The target is a DUF3786 domain-containing protein from Acetoanaerobium.

Target sequence: MSLTDDRQGRVPFEYIREKFSKANPEIMAINTFSKLIDSTIHMDFMGRPYAVEHPSGKIFDENNKEVEFYTVRTLFLRFLVNGQGIKPTGKDVTYKDIPGGLVYYPNFSKRTIERLAKSYGSDLEKFESDMQSIGAVKVLQGDKAYKFPFMNETYMTFIIWEKDEEFPPAANILFDQNIQFYFDAEDLAVVPDVAIDIIKNKGIMPDWIGLYKKKSI

Starting binder sequence: SERLRRTIKRFFEVNYTGRYIGDDEAEEGLDEFIEENGDEFDEDDDDLRDDARDALEEVMEEYDEENQ

Predicted complex (target, then binder):
Amino acid sequence: MSLTDDRQGRVPFEYIREKFSKANPEIMAINTFSKLIDSTIHMDFMGRPYAVEHPSGKIFDENNKEVEFYTVRTLFLRFLVNGQGIKPTGKDVTYKDIPGGLVYYPNFSKRTIERLAKSYGSDLEKFESDMQSIGAVKVLQGDKAYKFPFMNETYMTFIIWEKDEEFPPAANILFDQNIQFYFDAEDLAVVPDVAIDIIKNKGIMPDWIGLYKKKSI
Amino acid sequence: SERLRRTIKRFFEVNYTGRYIGDDEAEEGLDEFIEENGDEFDEDDDDLRDDARDALEEVMEEYDEENQ
Repeated sequence: MSLTDDRQGRVPFEYIREKFSKANPEIMAINTFSKLIDSTIHMDFMGRPYAVEHPSGKIFDENNKEVEFYTVRTLFLRFLVNGQGIKPTGKDVTYKDIPGGLVYYPNFSKRTIERLAKSYGSDLEKFESDMQSIGAVKVLQGDKAYKFPFMNETYMTFIIWEKDEEFPPAANILFDQNIQFYFDAEDLAVVPDVAIDIIKNKGIMPDWIGLYKKKSI
Repeated sequence: SERLRRTIKRFFEVNYTGRYIGDDEAEEGLDEFIEENGDEFDEDDDDLRDDARDALEEVMEEYDEENQ
């Protein structure tokens, strides 16, 4: 279900890339807690270092392999362009608490919460192993829960309730409240979906399914 | 019933994790509960909703006692 959509294809990407190219890279780095070295913005994504060239908007992983998948590239550039420099608050919120979140909640739930429950709700050992592989920190909620950074100082908490004889498996996702100052509700329906793909791949960027990328297992 | 109480507890624990549940949230949550779980119970929707509200109040009181 993680295929590209109209918000994450070539046209939306080129729109944000043009805005990125015209934005001040020093300001973007300050407002996202990234580090500007020459014309390259260095930041973390899912616990690994990435480099974003300005003004081109080209993005490279820690092995200097260019990120090609439009969805991820669009999220990177929107994060950098729209970031407002707000530190983590330590207060968790749900998607419904985000401006616009109620309107988009059915799509968010289907893409993220339901997927998370299906992926791990019958195998908490696999959930814990995958979360530990990206350095996520265990927290006390549900049956098992882990908190991890998405981009720099933005955080999510994935929570699993394992199935039992009475109840099907369930999940929920919390964000640090600062998340709304980096992503709007529509992007936040994509953010955990991307994170799940990476977590299932032990923190390594998978080959993505889409109009512009190779399919990944 | 005890089954209703456990189902309400699970439903709100999962769907309202990390949220404050005021009067509006509770009523919204009860509507969602009936839509998703109503077929699992023999009561009509109005009676079930009243019983679910009572069960929710018990679950919320239990939560407050554990975290006081």

All structures and changes in binding described here are computed predictions, unconfirmed by measurement.

The first mutant of the binder carries Arg3Tyr, Arg10Val, Glu13Val and Gly18Lys. Arg10 lies against the target's Trp161 and Phe167 and hydrogen-bonds to its Pro168 backbone, while Glu13 hydrogen-bonds to Trp161. Arg3 and Gly18 only graze the target. In this binder, the mutations sharply reduce predicted binding, and no reliable complex emerges. Valine probably lacks the reach and polar groups to replace Arg10 or Glu13.

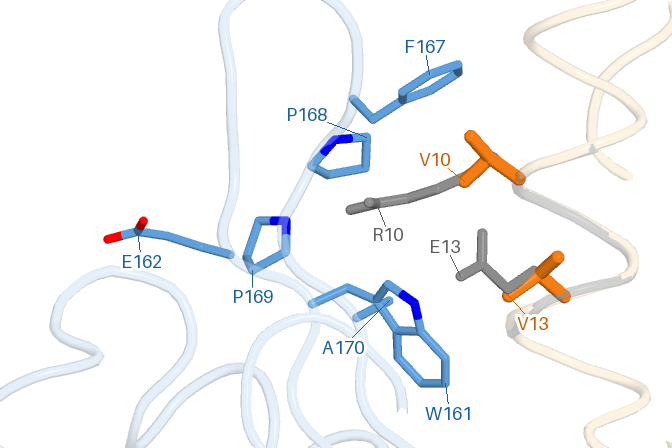
Arg10Val and Glu13Val overlaid on the earlier pose, with old side chains gray, new ones orange, and target residues, including Trp161 and Phe167, blue. These views use one predicted model apiece and draw its polar contacts as dashes; only those that persist from model to model count as bonds in the text.

The starting design, still the current lead, next receives Arg6Thr, Thr7Trp, Arg10Leu and Val14Leu in helix 1. Arg6 pairs with target Glu166, and Thr7 and Arg10 touch target Phe167. Val14 rests on the target's Trp161 and Ala170. Predicted affinity following these mutations decreases greatly, leaving no credible pose. Removing both arginines' polar contacts may contribute.

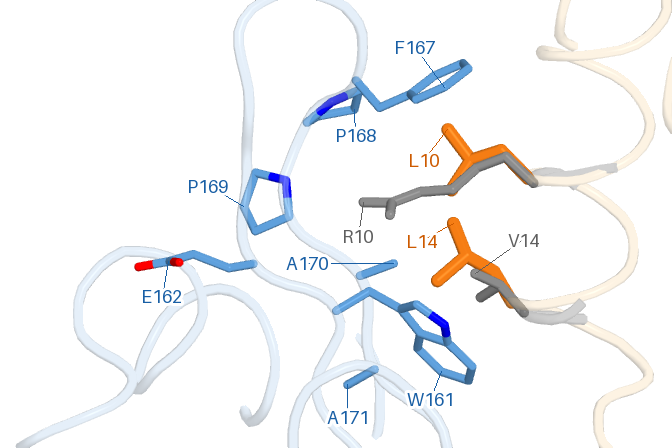
Val14Leu and Arg10Leu overlaid on the earlier pose beside target Trp161, Phe167 and Ala170.

Val14Leu and Gly18His alter the valine on target Trp161 and Ala170 and a loop glycine near target Asp92. With the binder so modified, its computed affinity falls steeply. No dependable pose results. Leucine may be too large for the site, or the loop may need glycine's backbone freedom.

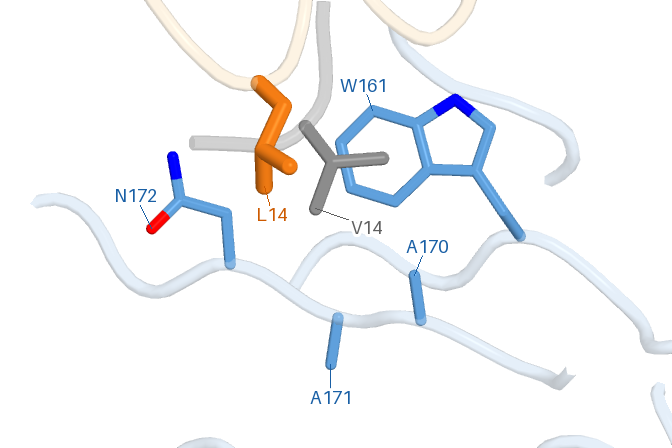
Val14Leu beside target Trp161, Ala170 and Asn172.

Another mutant combines Arg10Lys and Val14Trp, at positions facing target Trp161, with Gly18Tyr and Arg19Glu in the loop. Arg19 touches target Thr94 and forms a salt bridge with target Asp97. These mutations greatly reduce predicted binding, and the binder finds no convincing placement. Aromatic bulk and repulsion from Asp97 are plausible causes.

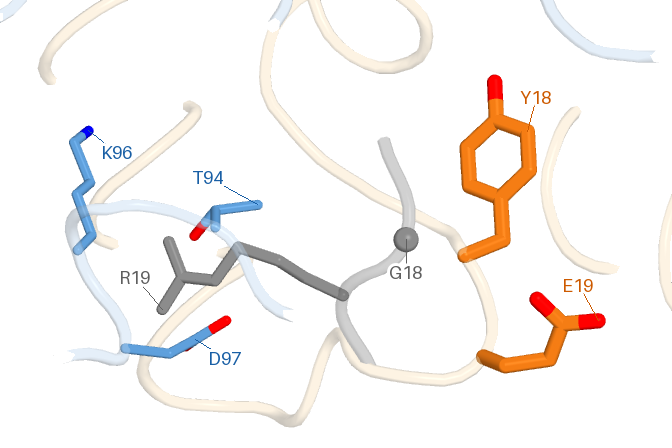
Arg19Glu and Gly18Tyr overlaid on the earlier pose near target Thr94, Lys96 and Asp97.

Arg6Val, Glu13Asp, Val14Ala and Arg19Glu replace the partners of target Glu166 and Asp97 and shorten two side chains on target Trp161. Relative to the current lead, modelled affinity decreases sharply. No trustworthy complex forms, perhaps because charge pairing and nonpolar contact suffer together.

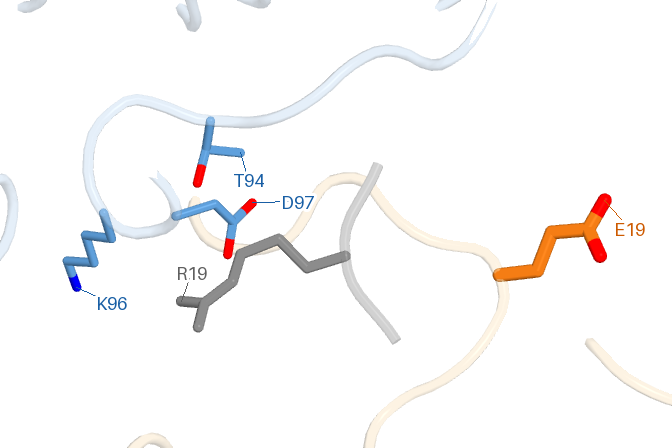
Arg19Glu overlaid on the earlier pose near target Thr94, Lys96 and Asp97.

The next mutant carries Arg5Phe, Thr7Met, Thr17Pro and Asn37Phe. Thr7 touches target Phe167, and Thr17, in the loop, touches target Trp161 and Leu174. Arg5 and Asn37 have no consistent partner. With these mutations, the binder's predicted affinity rises, and it becomes the current lead.

Met7 spans the target's Glu166 and Phe167, Phe37 reaches Phe167 from helix 2, and Pro17 lies against the target's Thr94, Asn172 and Leu174. Phe5 makes no lasting contact. The binder's Arg3 and Arg6 gain salt bridges to target Glu166 and Glu165, respectively, while its Arg19 leaves Thr94 and the like-charged target Lys96. Better burial of Phe167 and a loop stiffened by proline could both help, although no single mutation can be credited.

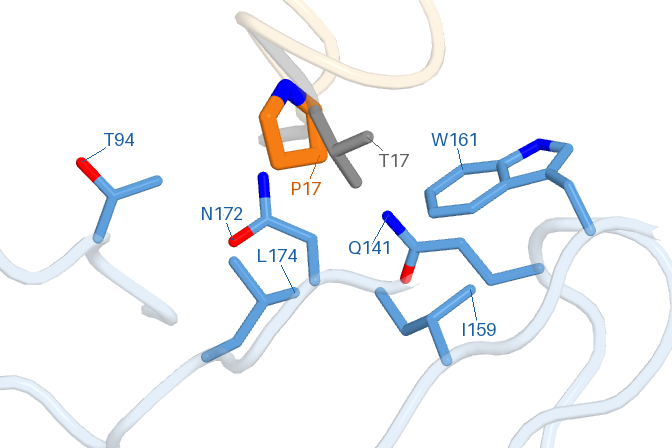
Thr17Pro among target Thr94, Trp161, Asn172 and Leu174.

Ile8Val and Glu13Asp each shorten a helix 1 side chain. Ile8 has no stable target contact, and Glu13 now only brushes target Trp161. In this binder, the pair boosts predicted binding and is carried forward. Neither position gains a contact, but the binder's Pro17 acquires a backbone hydrogen bond to target Gln141, so the benefit may be indirect.

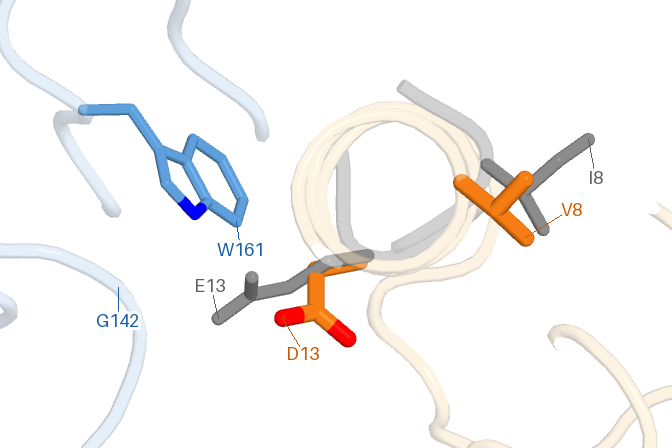
Glu13Asp and Ile8Val with target Gly142 and Trp161.

Met7Arg, Pro17Gly, Phe37Asn and Asn67Gln change two residues covering target Phe167, the proline on target Leu174, and a helix 3 residue outside the interface. Expected affinity following these mutations decreases greatly, with no reliable pose. Polar side chains probably cover Phe167 poorly, and glycine offers neither proline's contact surface nor its rigidity.

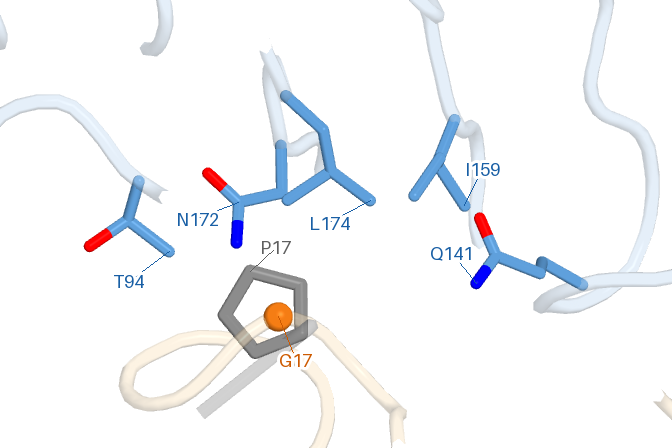
Pro17Gly near target Thr94, Asn172 and Leu174.

Met7Lys, Phe11Trp, Asn15Thr and Pro17Ile come next. Met7 and Phe11 both contact target Phe167; Pro17 rests on target Asn172, which Asn15 only skims. So modified, the binder falls far in predicted affinity. Lys7 keeps Phe167 but loses target Glu166, Trp11 disengages, and the binder's Arg10 loses a salt bridge to target Asp164. Ile17 contacts the target's Ile159, Asn172 and Leu174, suggesting that nonpolar contact there cannot offset the other changes.

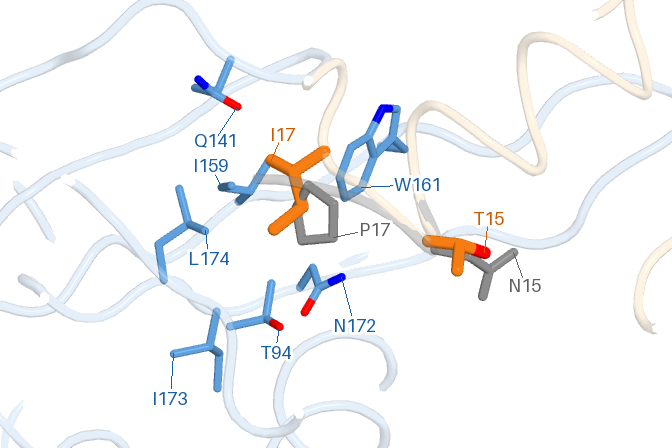
Pro17Ile and Asn15Thr near target Ile159, Asn172 and Leu174.

Arg3Ser, Met7Val, Phe11Tyr and Asp13Gly all lie in helix 1. Arg3 pairs with target Glu166, Met7 and Phe11 meet target Phe167, and Asp13 grazes target Trp161. Together the mutations strongly reduce computed binding. Ser3 and Tyr11 make no persistent contact, and Val7 scarcely reaches Phe167. Uncovering that ring is a likely cost, and glycine may also weaken the helix.

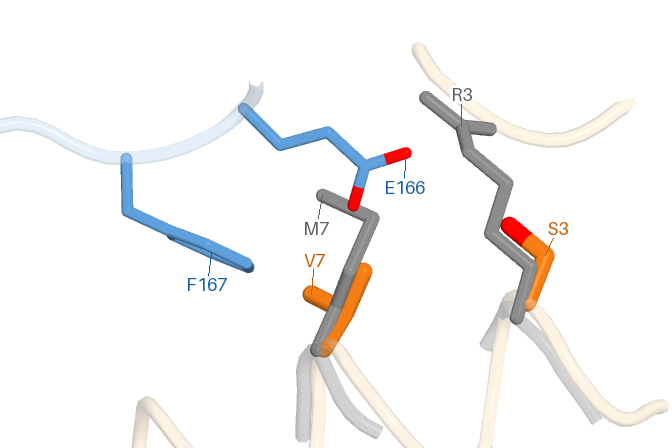
Met7Val and Arg3Ser beside target Glu166 and Phe167.

Another mutant combines Arg10Ile, Asp13Ala, Val14Leu and Glu40Val. Besides touching target Trp161 and Phe167, Arg10 now bonds to the target's Asp164 and its Glu162 and Pro168 backbones. Val14 sits on Trp161, while Asp13 and Glu40 are peripheral. Predicted affinity decreases steeply from the current lead, and no credible complex appears. Isoleucine cannot reproduce arginine's polar network, a probable cause, though Leu14 may also fit poorly.

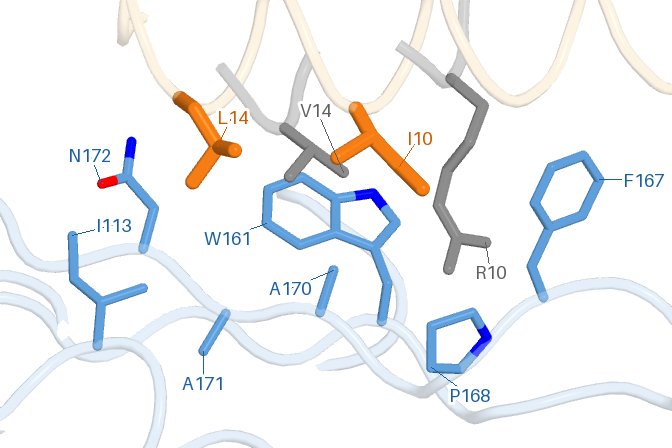
Arg10Ile and Val14Leu near target Trp161, Phe167, Pro168 and Ala170.

Pro17Tyr and Phe37Met replace the proline on target Thr94, Asn172 and Leu174 and the ring against target Phe167. With this pair in place, modelled affinity falls sharply, and the binding pose is unresolved. Tyrosine may crowd the site or loosen the loop, while methionine gives up an aromatic pairing.

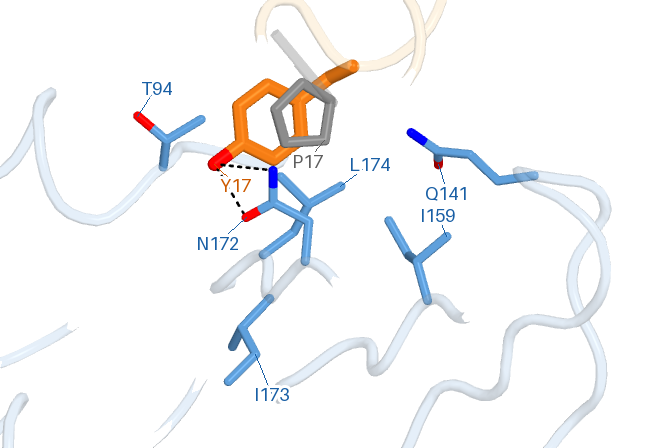
Pro17Tyr among target Thr94, Gln141, Asn172 and Leu174.

Arg3Ile and Arg19Asp replace one arginine paired with target Glu166 and another just reaching target Gln141. In this binder, the mutations reduce predicted binding. Ile3 only brushes Glu166, and Asp19 lightly touches the target's Lys91 and Asp92. The lost salt bridge may matter, as may making an acidic binder more negative near an acidic target loop.

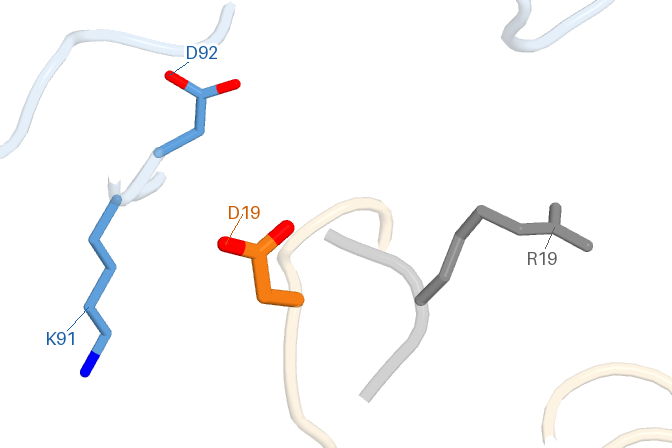
Arg19Asp near target Lys91 and Asp92, with the old binder overlaid on the new pose.

Pro17Gln changes the loop residue on target Leu174, and Glu61Asp changes a helix 3 residue with no regular partner. Computed affinity following these mutations decreases greatly, without a dependable pose. Losing the compact, rigid proline is the likelier cause, although aspartate could destabilize helix 3.

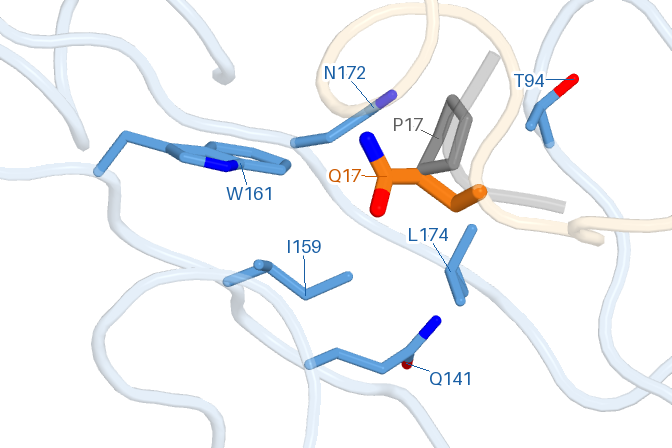
Pro17Gln near target Thr94, Gln141, Asn172 and Leu174.

Asn15His and Arg19Leu affect residues in marginal contact with target Asn172 and Gln141, respectively. With the binder thus modified, its expected affinity falls. His15 remains marginal, Leu19 finds no lasting partner, and the binder's Pro17 loses its backbone hydrogen bond to Gln141. These flanking residues may help position the loop.

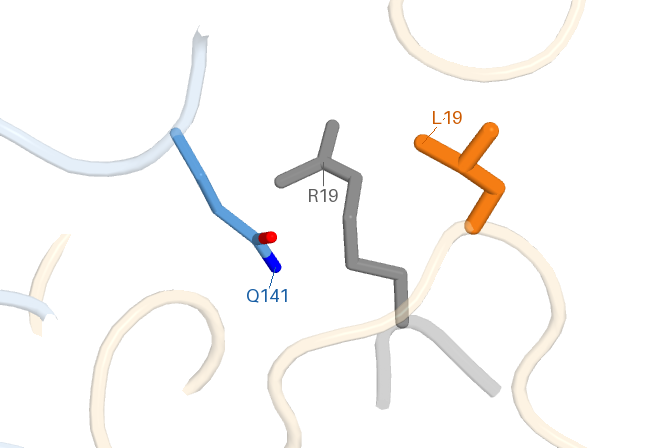
Arg19Leu beside target Gln141.

Asp24Glu in helix 2 and Tyr63Trp in helix 3 change residues with no consistent target contact. The pair boosts predicted binding, and this mutant becomes the current lead. Neither new residue engages the target, so the contacts do not explain the gain.

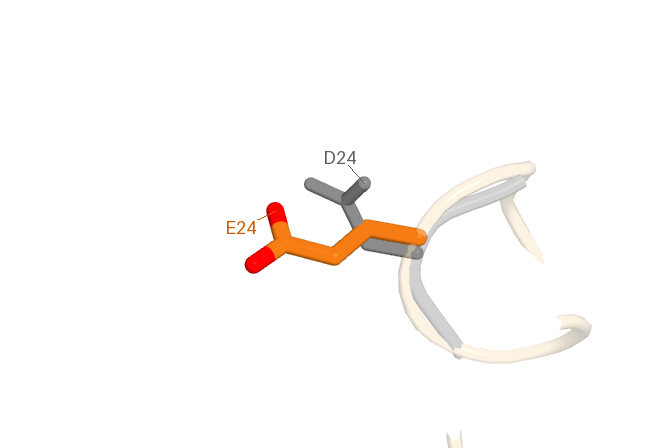
Asp24Glu, with no target residue close enough to be drawn.

Met7Tyr and Pro17Gln replace the methionine on target Glu166 and Phe167 and the proline on target Thr94, Asn172 and Leu174. Against the current lead, predicted affinity decreases sharply. Tyr7 retains both partners, but Gln17 makes only glancing contacts. The binder's Phe37 leaves Phe167, and its Arg3 and Arg10 lose their salt bridges. Tyrosine may displace its neighbours while glutamine unseats the loop.

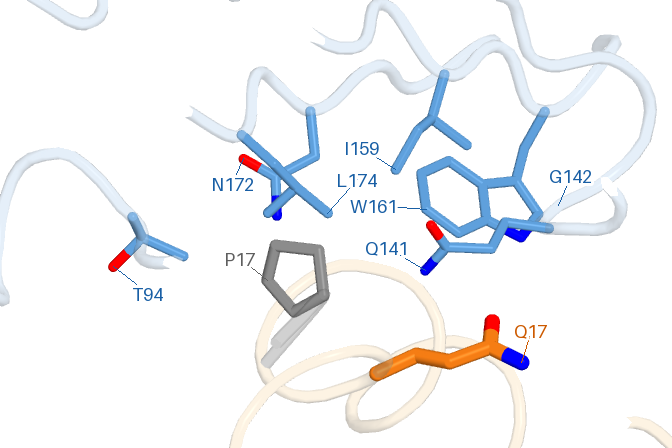
Pro17Gln near target Gln141, Gly142, Trp161 and Leu174.

Met7Leu, Arg10Lys, Asn15Leu and Pro17Ser alter two residues on target Phe167 and two beside target Asn172. With these mutations, modelled affinity falls greatly. Both leucines preserve the earlier contacts. Lys10 keeps most of arginine's but loses the hydrogen bond to target Pro168. Ser17 hydrogen-bonds to Asn172 yet no longer packs against it or target Thr94. Lysine's more limited hydrogen bonding and serine's flexibility may outweigh the new polar contacts.

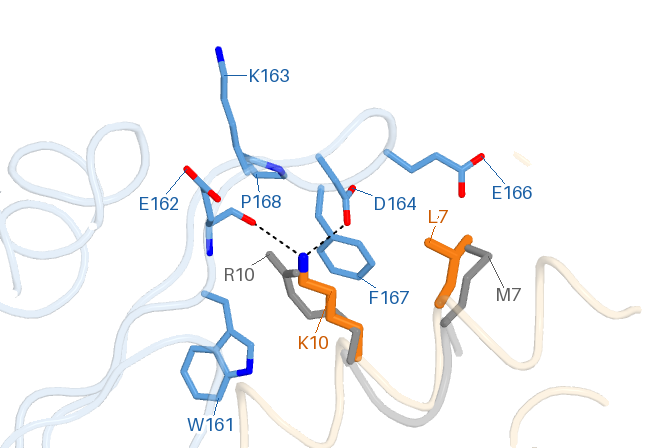
Arg10Lys and Met7Leu near target Trp161, Asp164, Phe167 and Pro168.

The best design carries Arg5Phe, Thr7Met, Ile8Val, Glu13Asp, Thr17Pro, Asp24Glu, Asn37Phe and Tyr63Trp. It is predicted to bind far better than the starting design, with a confidently modelled interface.

Final binder sequence: SERLFRMVKRFFDVNYPGRYIGDEEAEEGLDEFIEEFGDEFDEDDDDLRDDARDALEEVMEEWDEENQ

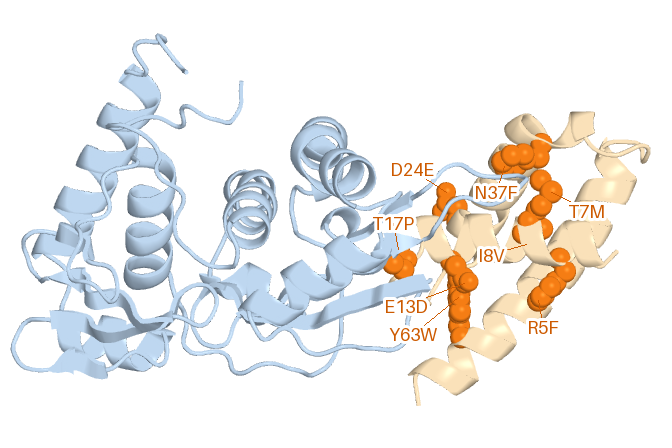
The final complex, with the target pale blue, the binder pale orange, and side chains that differ from the start as orange spheres.

The predictions favor a binder that covers the target's Trp161 and Phe167 and offers positive charge to the acidic loop between them. On the binder, Arg10 does both, lying against the rings while bonding to target Asp164 and the nearby backbone, and Arg3 pairs with target Glu166. A flexible, nonpolar Met7 and an aromatic Phe37 share Phe167. A compact Val14 fits against target Trp161 and Ala170, with a backbone hydrogen bond to target Asn172. A rigid Pro17 seats the binder's loop on target Thr94, Asn172 and Leu174.

The predictions disfavor replacing the binder's Arg10 or Pro17, resizing Val14, enlarging Gly18, removing the charges of Arg3 and Arg19, or placing short or charged side chains at position 7. Because every mutant carries several mutations, these preferences are inferred from combinations rather than established one position at a time.